# Minibinder variants against a polymerase nucleotidyl transferase domain

The target was a polymerase nucleotidyl transferase domain-containing protein from Cyanobacteriota.

Target sequence: MRLDDLLAQAPRIREIATAHGASNVAAFGSVARDQAGADSDLDLLVDLPPRTGLLERIALKLALEDTLHCRVDLIRRRNLKPAVLAFAERDAIPL

Starting binder sequence: PKMLKKLSKKDRRILIVLLEFPKRPGAMSADDIIELLRFMGQLGAENPGIDLEELREVMTSSAKEAFRTQGYTEEQKQRIRAALEEQLAAQ

Modelled complex:
Amino acid sequence: MRLDDLLAQAPRIREIATAHGASNVAAFGSVARDQAGADSDLDLLVDLPPRTGLLERIALKLALEDTLHCRVDLIRRRNLKPAVLAFAERDAIPL
Amino acid sequence: PKMLKKLSKKDRRILIVLLEFPKRPGAMSADDIIELLRFMGQLGAENPGIDLEELREVMTSSAKEAFRTQGYTEEQKQRIRAALEEQLAAQ
Repeated sequence: MRLDDLLAQAPRIREIATAHGASNVAAFGSVARDQAGADSDLDLLVDLPPRTGLLERIALKLALEDTLHCRVDLIRRRNLKPAVLAFAERDAIPL
Repeated sequence: PKMLKKLSKKDRRILIVLLEFPKRPGAMSADDIIELLRFMGQLGAENPGIDLEELREVMTSSAKEAFRTQGYTEEQKQRIRAALEEQLAAQ
């Protein structure tokens, strides 16, 4: 996925995320650097309520994949160690 | 697993994704693996064509893999074992 294509979809991504209780959605990794290949995953940083269950997280992943037509890897900020989060946030692009 | 062919397209997509989580260190809380086991039990109840012996093997192997990878406390392991036994007995 090209970065410009991702950015054009940002309103739709926010709507899907909000419908599943997610907020502060940002792209990072290869798509955010506009270096993604055809088979690259879209890496998204998100905030989710602490008690969000596994099935709800998978439902959000699949809803985004159905809209964006690429594989999505959802990374919860709360699950990252501070140094790893800081590294991911350095290149992150808020959606 | 051959049981995937017996599932709806939606349930198959969900289960394929879920079965990868026990392999990833730190990916599953104790509540997450319990939710996975309960989801698989529900699939067995809703899909009479599923090979129940295969389903029980997948449940057991998922719990064993999670025990190897996730670093649960003994209390958490006991909770997960209880949930596994409950779902296996329901099949």

All structures and outcomes described here were predicted by a model and remain unverified by experiment.

## Phe21Glu

Phe21Glu in the binder produced tighter predicted binding than the starting design. In helix 2, Phe21 had rested against target Leu54 and Ile58, whereas Glu21 made no lasting contact. Binder Arg24 gained a salt bridge to target Asp73, suggesting that the bulky ring had hindered a better fit. This variant became the parent, the design on which the next step was built.

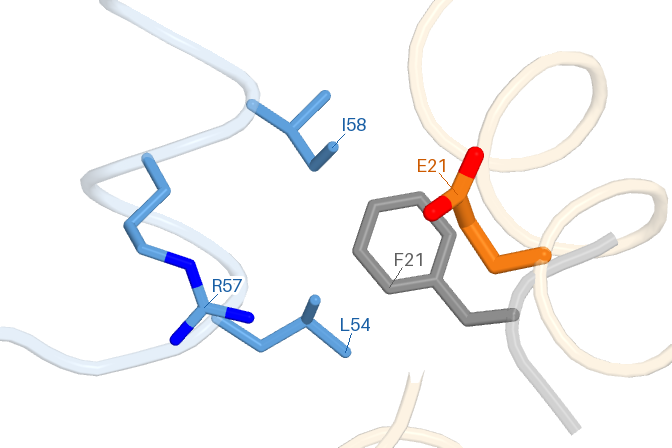
Phe21Glu is shown near target Leu54, Arg57 and Ile58, with the old side chain gray, the new one orange and target residues blue. The close-ups each come from a single predicted structure, whose polar contacts are dashed; the discussion ignores those that don't recur across predictions.

## Val17Tyr + Asp32Leu

In terms of modelled binding, Val17Tyr + Asp32Leu was a large setback from the parent, which was retained. Val17 in helix 2 had touched target Ile58 and Lys61, while Asp32 in helix 3 had contacted target Leu54 and formed a salt bridge with Arg57. The variant could not be placed reliably on the target. Crowding by tyrosine, loss of the charge pair, or both may have been responsible.

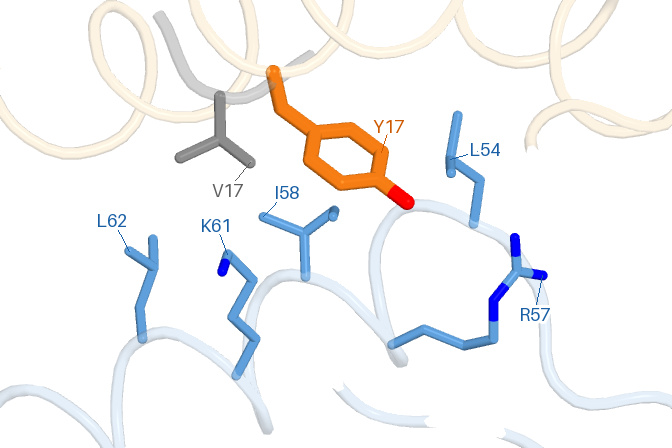
Val17Tyr is overlaid on the parent's pose beside target Ile58, Lys61 and Leu62.

## Asp32Ala + Glu35Tyr

According to the prediction, Asp32Ala + Glu35Tyr made the binder far worse at holding the target, and the pair was dropped. Glu35 in helix 3 had lain against target Gly53, Leu54 and Leu55, hydrogen-bonding to the backbone of both leucines. Carboxylates suit the exposed amides at the start of a helix. With both acids removed, no dependable binding pose emerged.

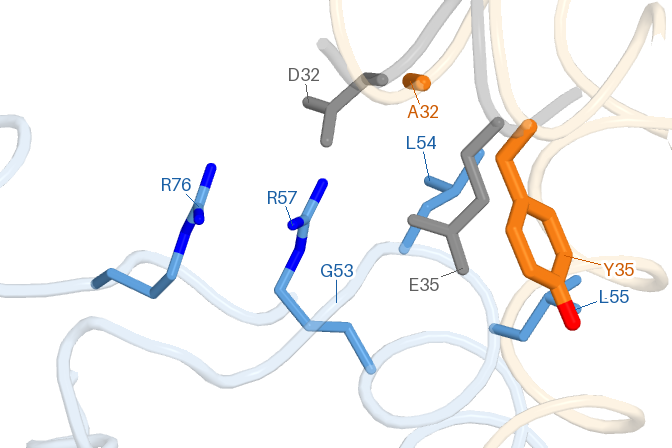
Asp32Ala + Glu35Tyr is overlaid on the parent's pose near target Leu54, Leu55 and Arg57.

## Glu57Asp

Glu57Asp in the binder produced computed binding about equal to the parent's and was not kept. Neither acid at this helix 4 position engaged the target steadily, which probably explained the indifference to length.

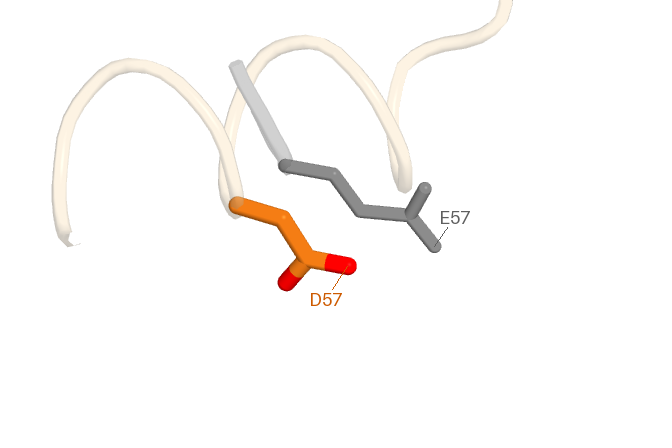
Binder Glu57Asp is shown with no target residue close enough to draw.

## Glu35Gln + Phe39Tyr

For predicted binding, Glu35Gln + Phe39Tyr was a loss relative to the parent and was discarded. Gln35 kept the contact and backbone hydrogen bond with target Leu54 but no longer engaged Gly53 or Leu55. Further along helix 3, Tyr39 met target Leu55 as phenylalanine had, and binder Asp32 gained a salt bridge to target Arg76. Poorer backbone recognition by the neutral amide was a plausible cause, although neither change was tested alone.

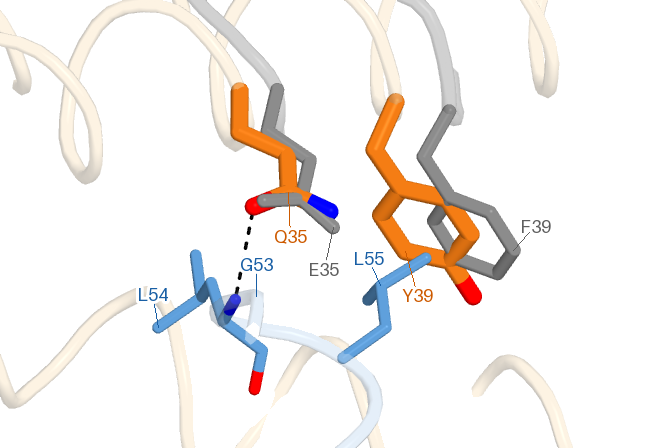
Glu35Gln + Phe39Tyr is shown with target Gly53, Leu54 and Leu55.

## Arg13Lys + Phe39Leu

In the model, Arg13Lys + Phe39Leu left the binder much less able to hold the target, so the parent stayed. Arg13 in helix 2 had leaned on target Leu62 and paired with Asp66, and Phe39 had covered target Leu55. Although the changes preserved charge and hydrophobicity, respectively, the resulting pose was too uncertain to show what had failed.

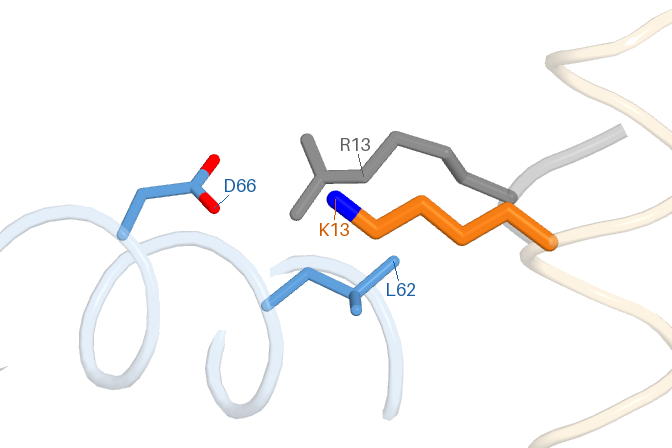
Arg13Lys is shown beside target Leu62 and Asp66.

## Arg13Met + Leu18Ile

Arg13Met + Leu18Ile produced looser predicted binding than the parent and was set aside. Met13 still touched target Leu62 but, being uncharged, lost the salt bridge to Asp66. Also in helix 2, Leu18 had reached target Leu54 and Ile58, whereas Ile18 reached only Leu54. Either change could have contributed.

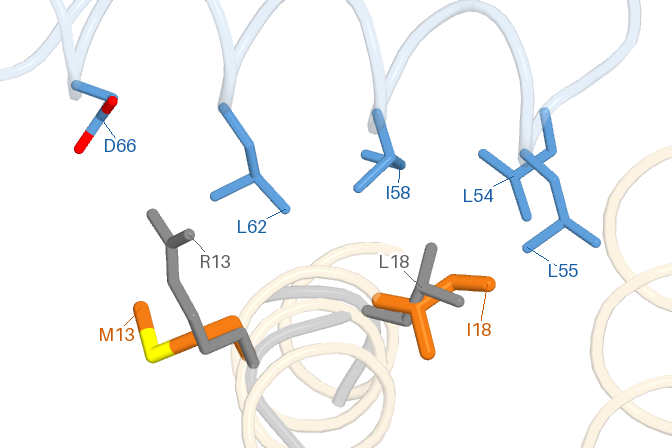
Arg13Met + Leu18Ile is shown with target Leu54, Ile58, Leu62 and Asp66.

## Pro1Met + Val17Ala

In terms of computed binding, Pro1Met + Val17Ala was an improvement over the parent, and both changes were carried forward. Neither N-terminal residue contacted the target persistently. Ala17 stayed against target Ile58 but gave up Lys61, while binder Leu18 gained contact with target Leu55 and binder Glu21 with target Ile58. The smaller side chain may have let helix 2 settle more closely.

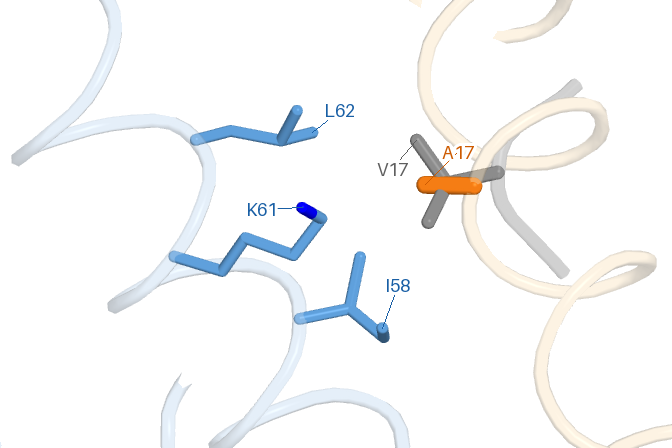
Val17Ala is shown facing target Ile58, Lys61 and Leu62.

## Ala17Val

According to the prediction, Ala17Val made the binder worse at holding the target, and alanine was retained. Valine recovered target Lys61 alongside Ile58, but the new contacts of binder Leu18 and Glu21 disappeared, as did a hydrogen bond from the backbone of binder Ala27 to target Arg76. Because Met1 remained, this reversal pointed to Ala17 as the source of the preceding gain.

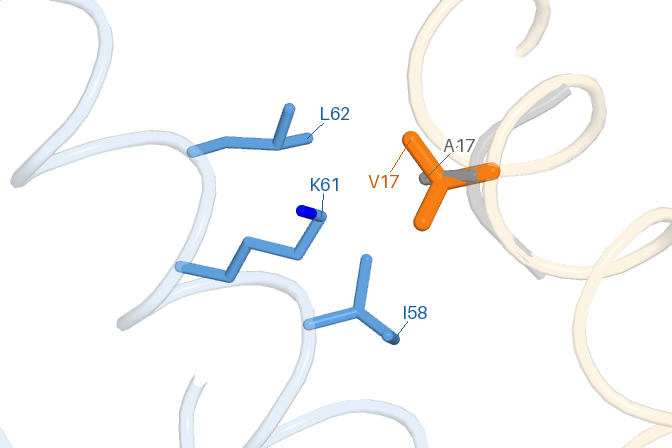
Ala17Val is shown next to target Ile58, Lys61 and Leu62.

## Leu52Lys

Leu52Lys in the binder gave roughly the same modelled binding as the parent and was not adopted. This helix 4 position had no stable target contact before or after, so the added charge apparently mattered little.

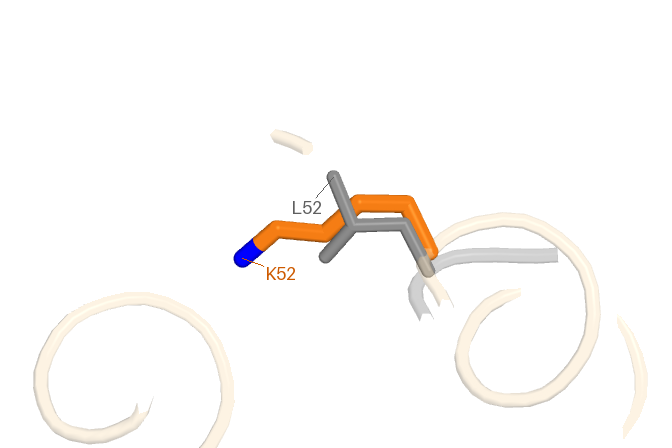
Binder Leu52Lys is shown with no target residue within drawing range.

## Ala27Gln + Asp32Trp

For predicted binding, Ala27Gln + Asp32Trp was a severe loss relative to the parent and was discarded. No trustworthy complex was obtained. Loop residue Ala27 had bonded to target Arg76 through its backbone, which glutamine could in principle also do. Replacing the small acidic partner of target Arg57 with a bulky indole seemed the likelier cause, but was not isolated.

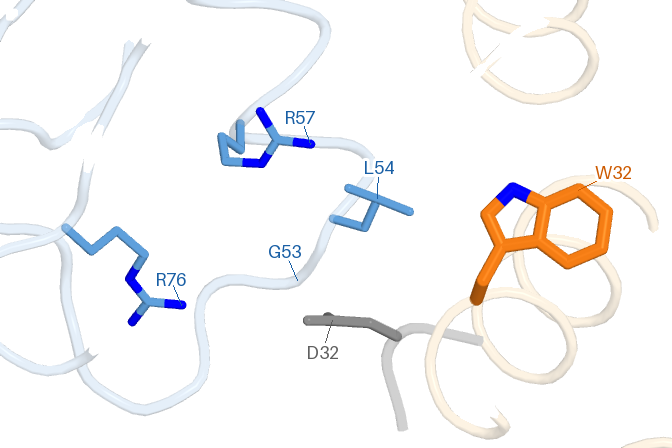
Asp32Trp is shown among target Gly53, Leu54, Arg57 and Arg76.

## Glu21Phe

By the model's estimate, Glu21Phe made the binder far worse at holding the target, and glutamate stayed. Glu21 had touched only target Ile58, whereas the ring reached Leu54, Ile58 and Lys61. The bond from binder Ala27 to target Arg76 was lost. As in the first step, phenylalanine was disfavored despite its hydrophobic contacts, perhaps because its bulk shifted the binder.

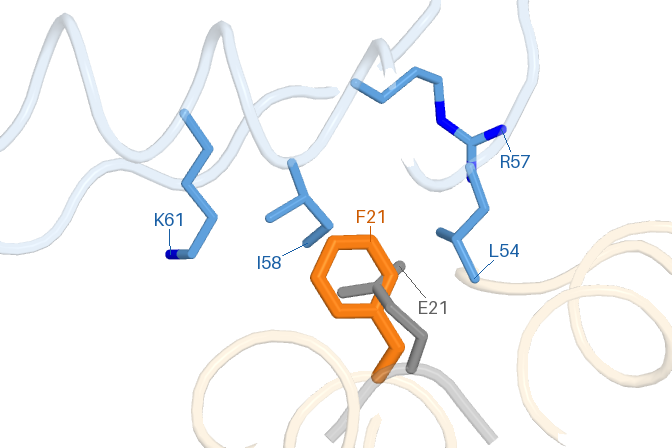
Glu21Phe is shown against target Leu54, Arg57, Ile58 and Lys61.

## Leu18Ala

Leu18Ala produced tighter predicted binding than the parent and was carried forward. Leu18 had pressed against target Leu54, Leu55 and Ile58, while Ala18 only grazed Leu54 and Ile58. Binder Glu21 switched its contact from target Ile58 to Leu54. The contacts alone did not explain the gain, though alanine may have left more room for these target side chains.

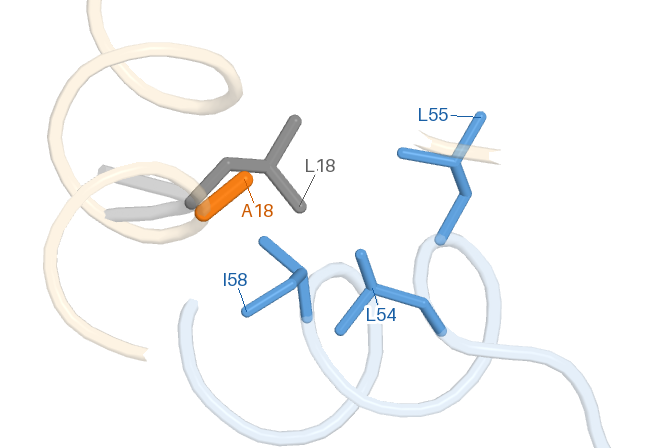
Leu18Ala is shown opposite target Leu54, Leu55 and Ile58.

## Ala17Val in the Ala18 parent

In terms of modelled binding, Ala17Val was now neither a clear gain nor a clear loss, and the parent was kept. Valine again added target Lys61, and binder Ile14 gained contact with target Ile58. Binder Glu21 lost target Leu54, and binder Ala27 lost its bond to target Arg76. The smaller neighbor at position 18 may have made valine easier to accommodate.

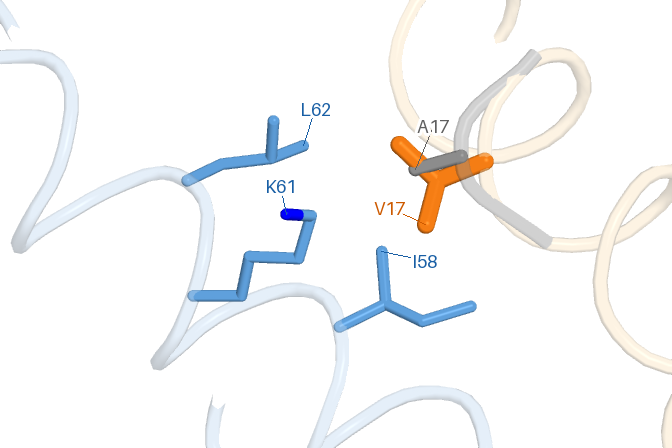
Ala17Val is shown with target Ile58, Lys61 and Leu62.

## Ala18Thr + Asp32His

Ala18Thr + Asp32His was predicted to make the binder much worse at holding the target and was dropped. Thr18 made fuller contact with target Leu54 and Ile58. His32 touched target Gly53 and Leu54 and hydrogen-bonded to the backbone of target Thr52, but lacked the salt bridge to target Arg57, which paired with binder Glu21 instead. Renewed bulk at position 18 or the missing acid could have accounted for the decline.

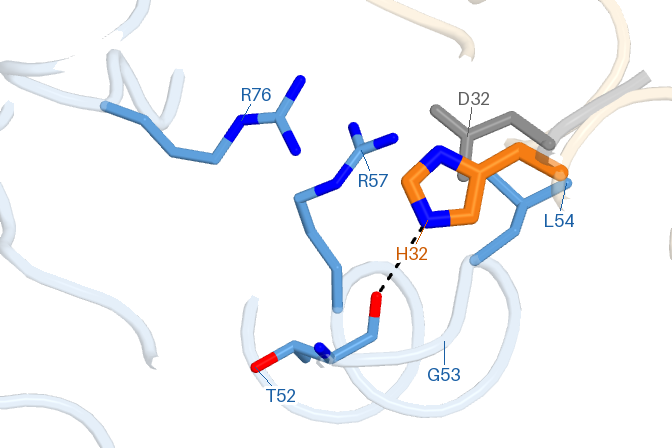
Asp32His is shown near target Thr52, Gly53, Leu54 and Arg57.

## Arg13Lys + Phe39Trp

Arg13Lys + Phe39Trp produced looser computed binding than the parent and was not kept. Lys13 preserved the salt bridge to target Asp66 but lost Leu62, while Trp39 remained on target Leu55. Binder Ala17 moved from target Ile58 to Leu62, and binder Glu21 and Ala27 lost target Leu54 and Arg76, respectively. This suggested a shift of the interface, which either change could have caused.

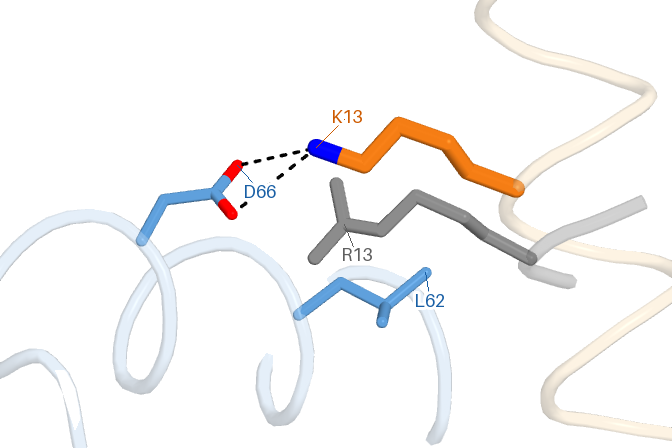
Arg13Lys is shown with target Leu62 and Asp66.

## Phe39Lys

For predicted binding, Phe39Lys was a major setback from the parent, and phenylalanine was retained. Lys39 still touched target Leu55, and binder Ile14 gained target Leu55 and Ile58. However, binder Glu21 and Met28 lost target Leu54, and binder Ala27 lost target Arg76. A flexible, charged chain was probably a poor substitute for an aromatic ring against leucine.

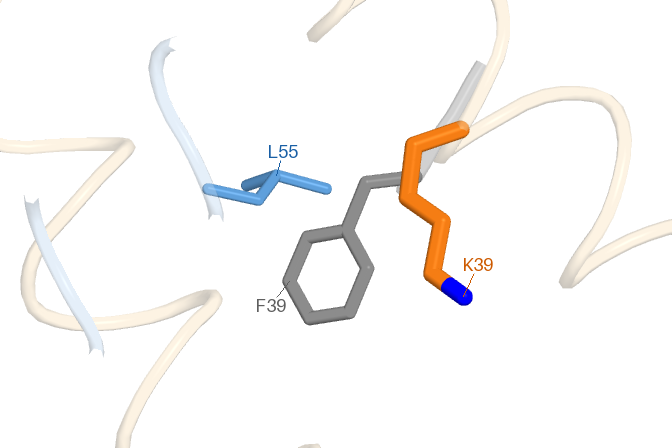
Phe39Lys is shown beside target Leu55.

## Asp32Ile

According to the prediction, Asp32Ile made the binder far worse at holding the target, so the parent stood. Ile32 contacted target Gly53 and Leu54 but could not pair with Arg57, which again turned to binder Glu21. Binder Leu36 gained target Leu54, while binder Ala27, Met28 and Glu35 lost contacts with target Arg76, Leu54 and Leu55, respectively. This single change suggested that neither hydrophobic packing nor a relocated salt bridge could replace Asp32.

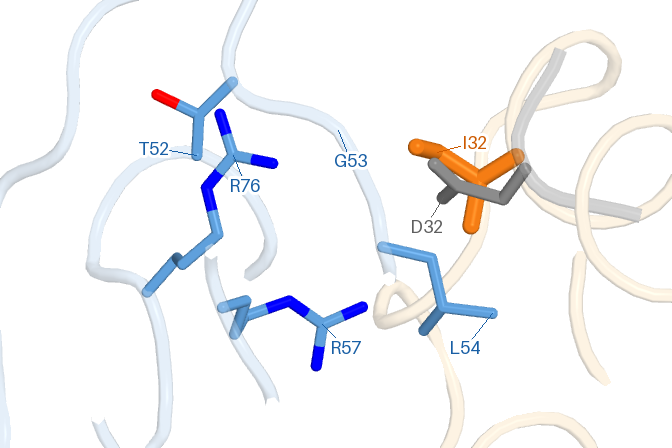
Asp32Ile is shown among target Gly53, Leu54, Arg57 and Arg76.

## Final design and interface preferences

The best design carried Pro1Met + Val17Ala + Leu18Ala + Phe21Glu. Its predicted binding was far better than that of the starting design, and its interface was modelled with confidence.

Final binder sequence: MKMLKKLSKKDRRILIAALEEPKRPGAMSADDIIELLRFMGQLGAENPGIDLEELREVMTSSAKEAFRTQGYTEEQKQRIRAALEEQLAAQ

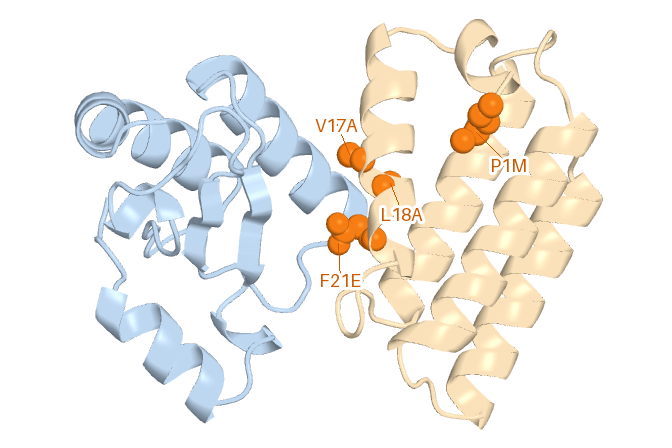
The final complex is shown with the target pale blue, the binder pale orange and side chains that differ from the start as orange spheres.

The predictions favored a binder that made room for target Leu54, Leu55 and Ile58 and anchored itself around them. On helix 3, this meant aspartate at position 32 for target Arg57, glutamate at 35 for the backbone of target Leu54 and Leu55, and phenylalanine at 39 against target Leu55. On helix 2, arginine at 13 engaged both target Leu62 and Asp66. Single changes supported Asp32 and Phe39, whereas the evidence for Arg13 and Glu35 came only from paired changes. In the binder loop, Arg24, the Ala27 backbone and Met28 met target Asp73, Arg76 and Leu54, respectively, although none was changed alone.

Along the rest of helix 2, the predictions favored alanine at 18, glutamate over phenylalanine at 21, and a small residue at 17, where valine was tolerated beside Ala18 but not beside Leu18. They disfavored removing the acid at 32, placing lysine at 39, and filling positions 18 and 21 with large hydrophobic side chains, even where these touched more of the target.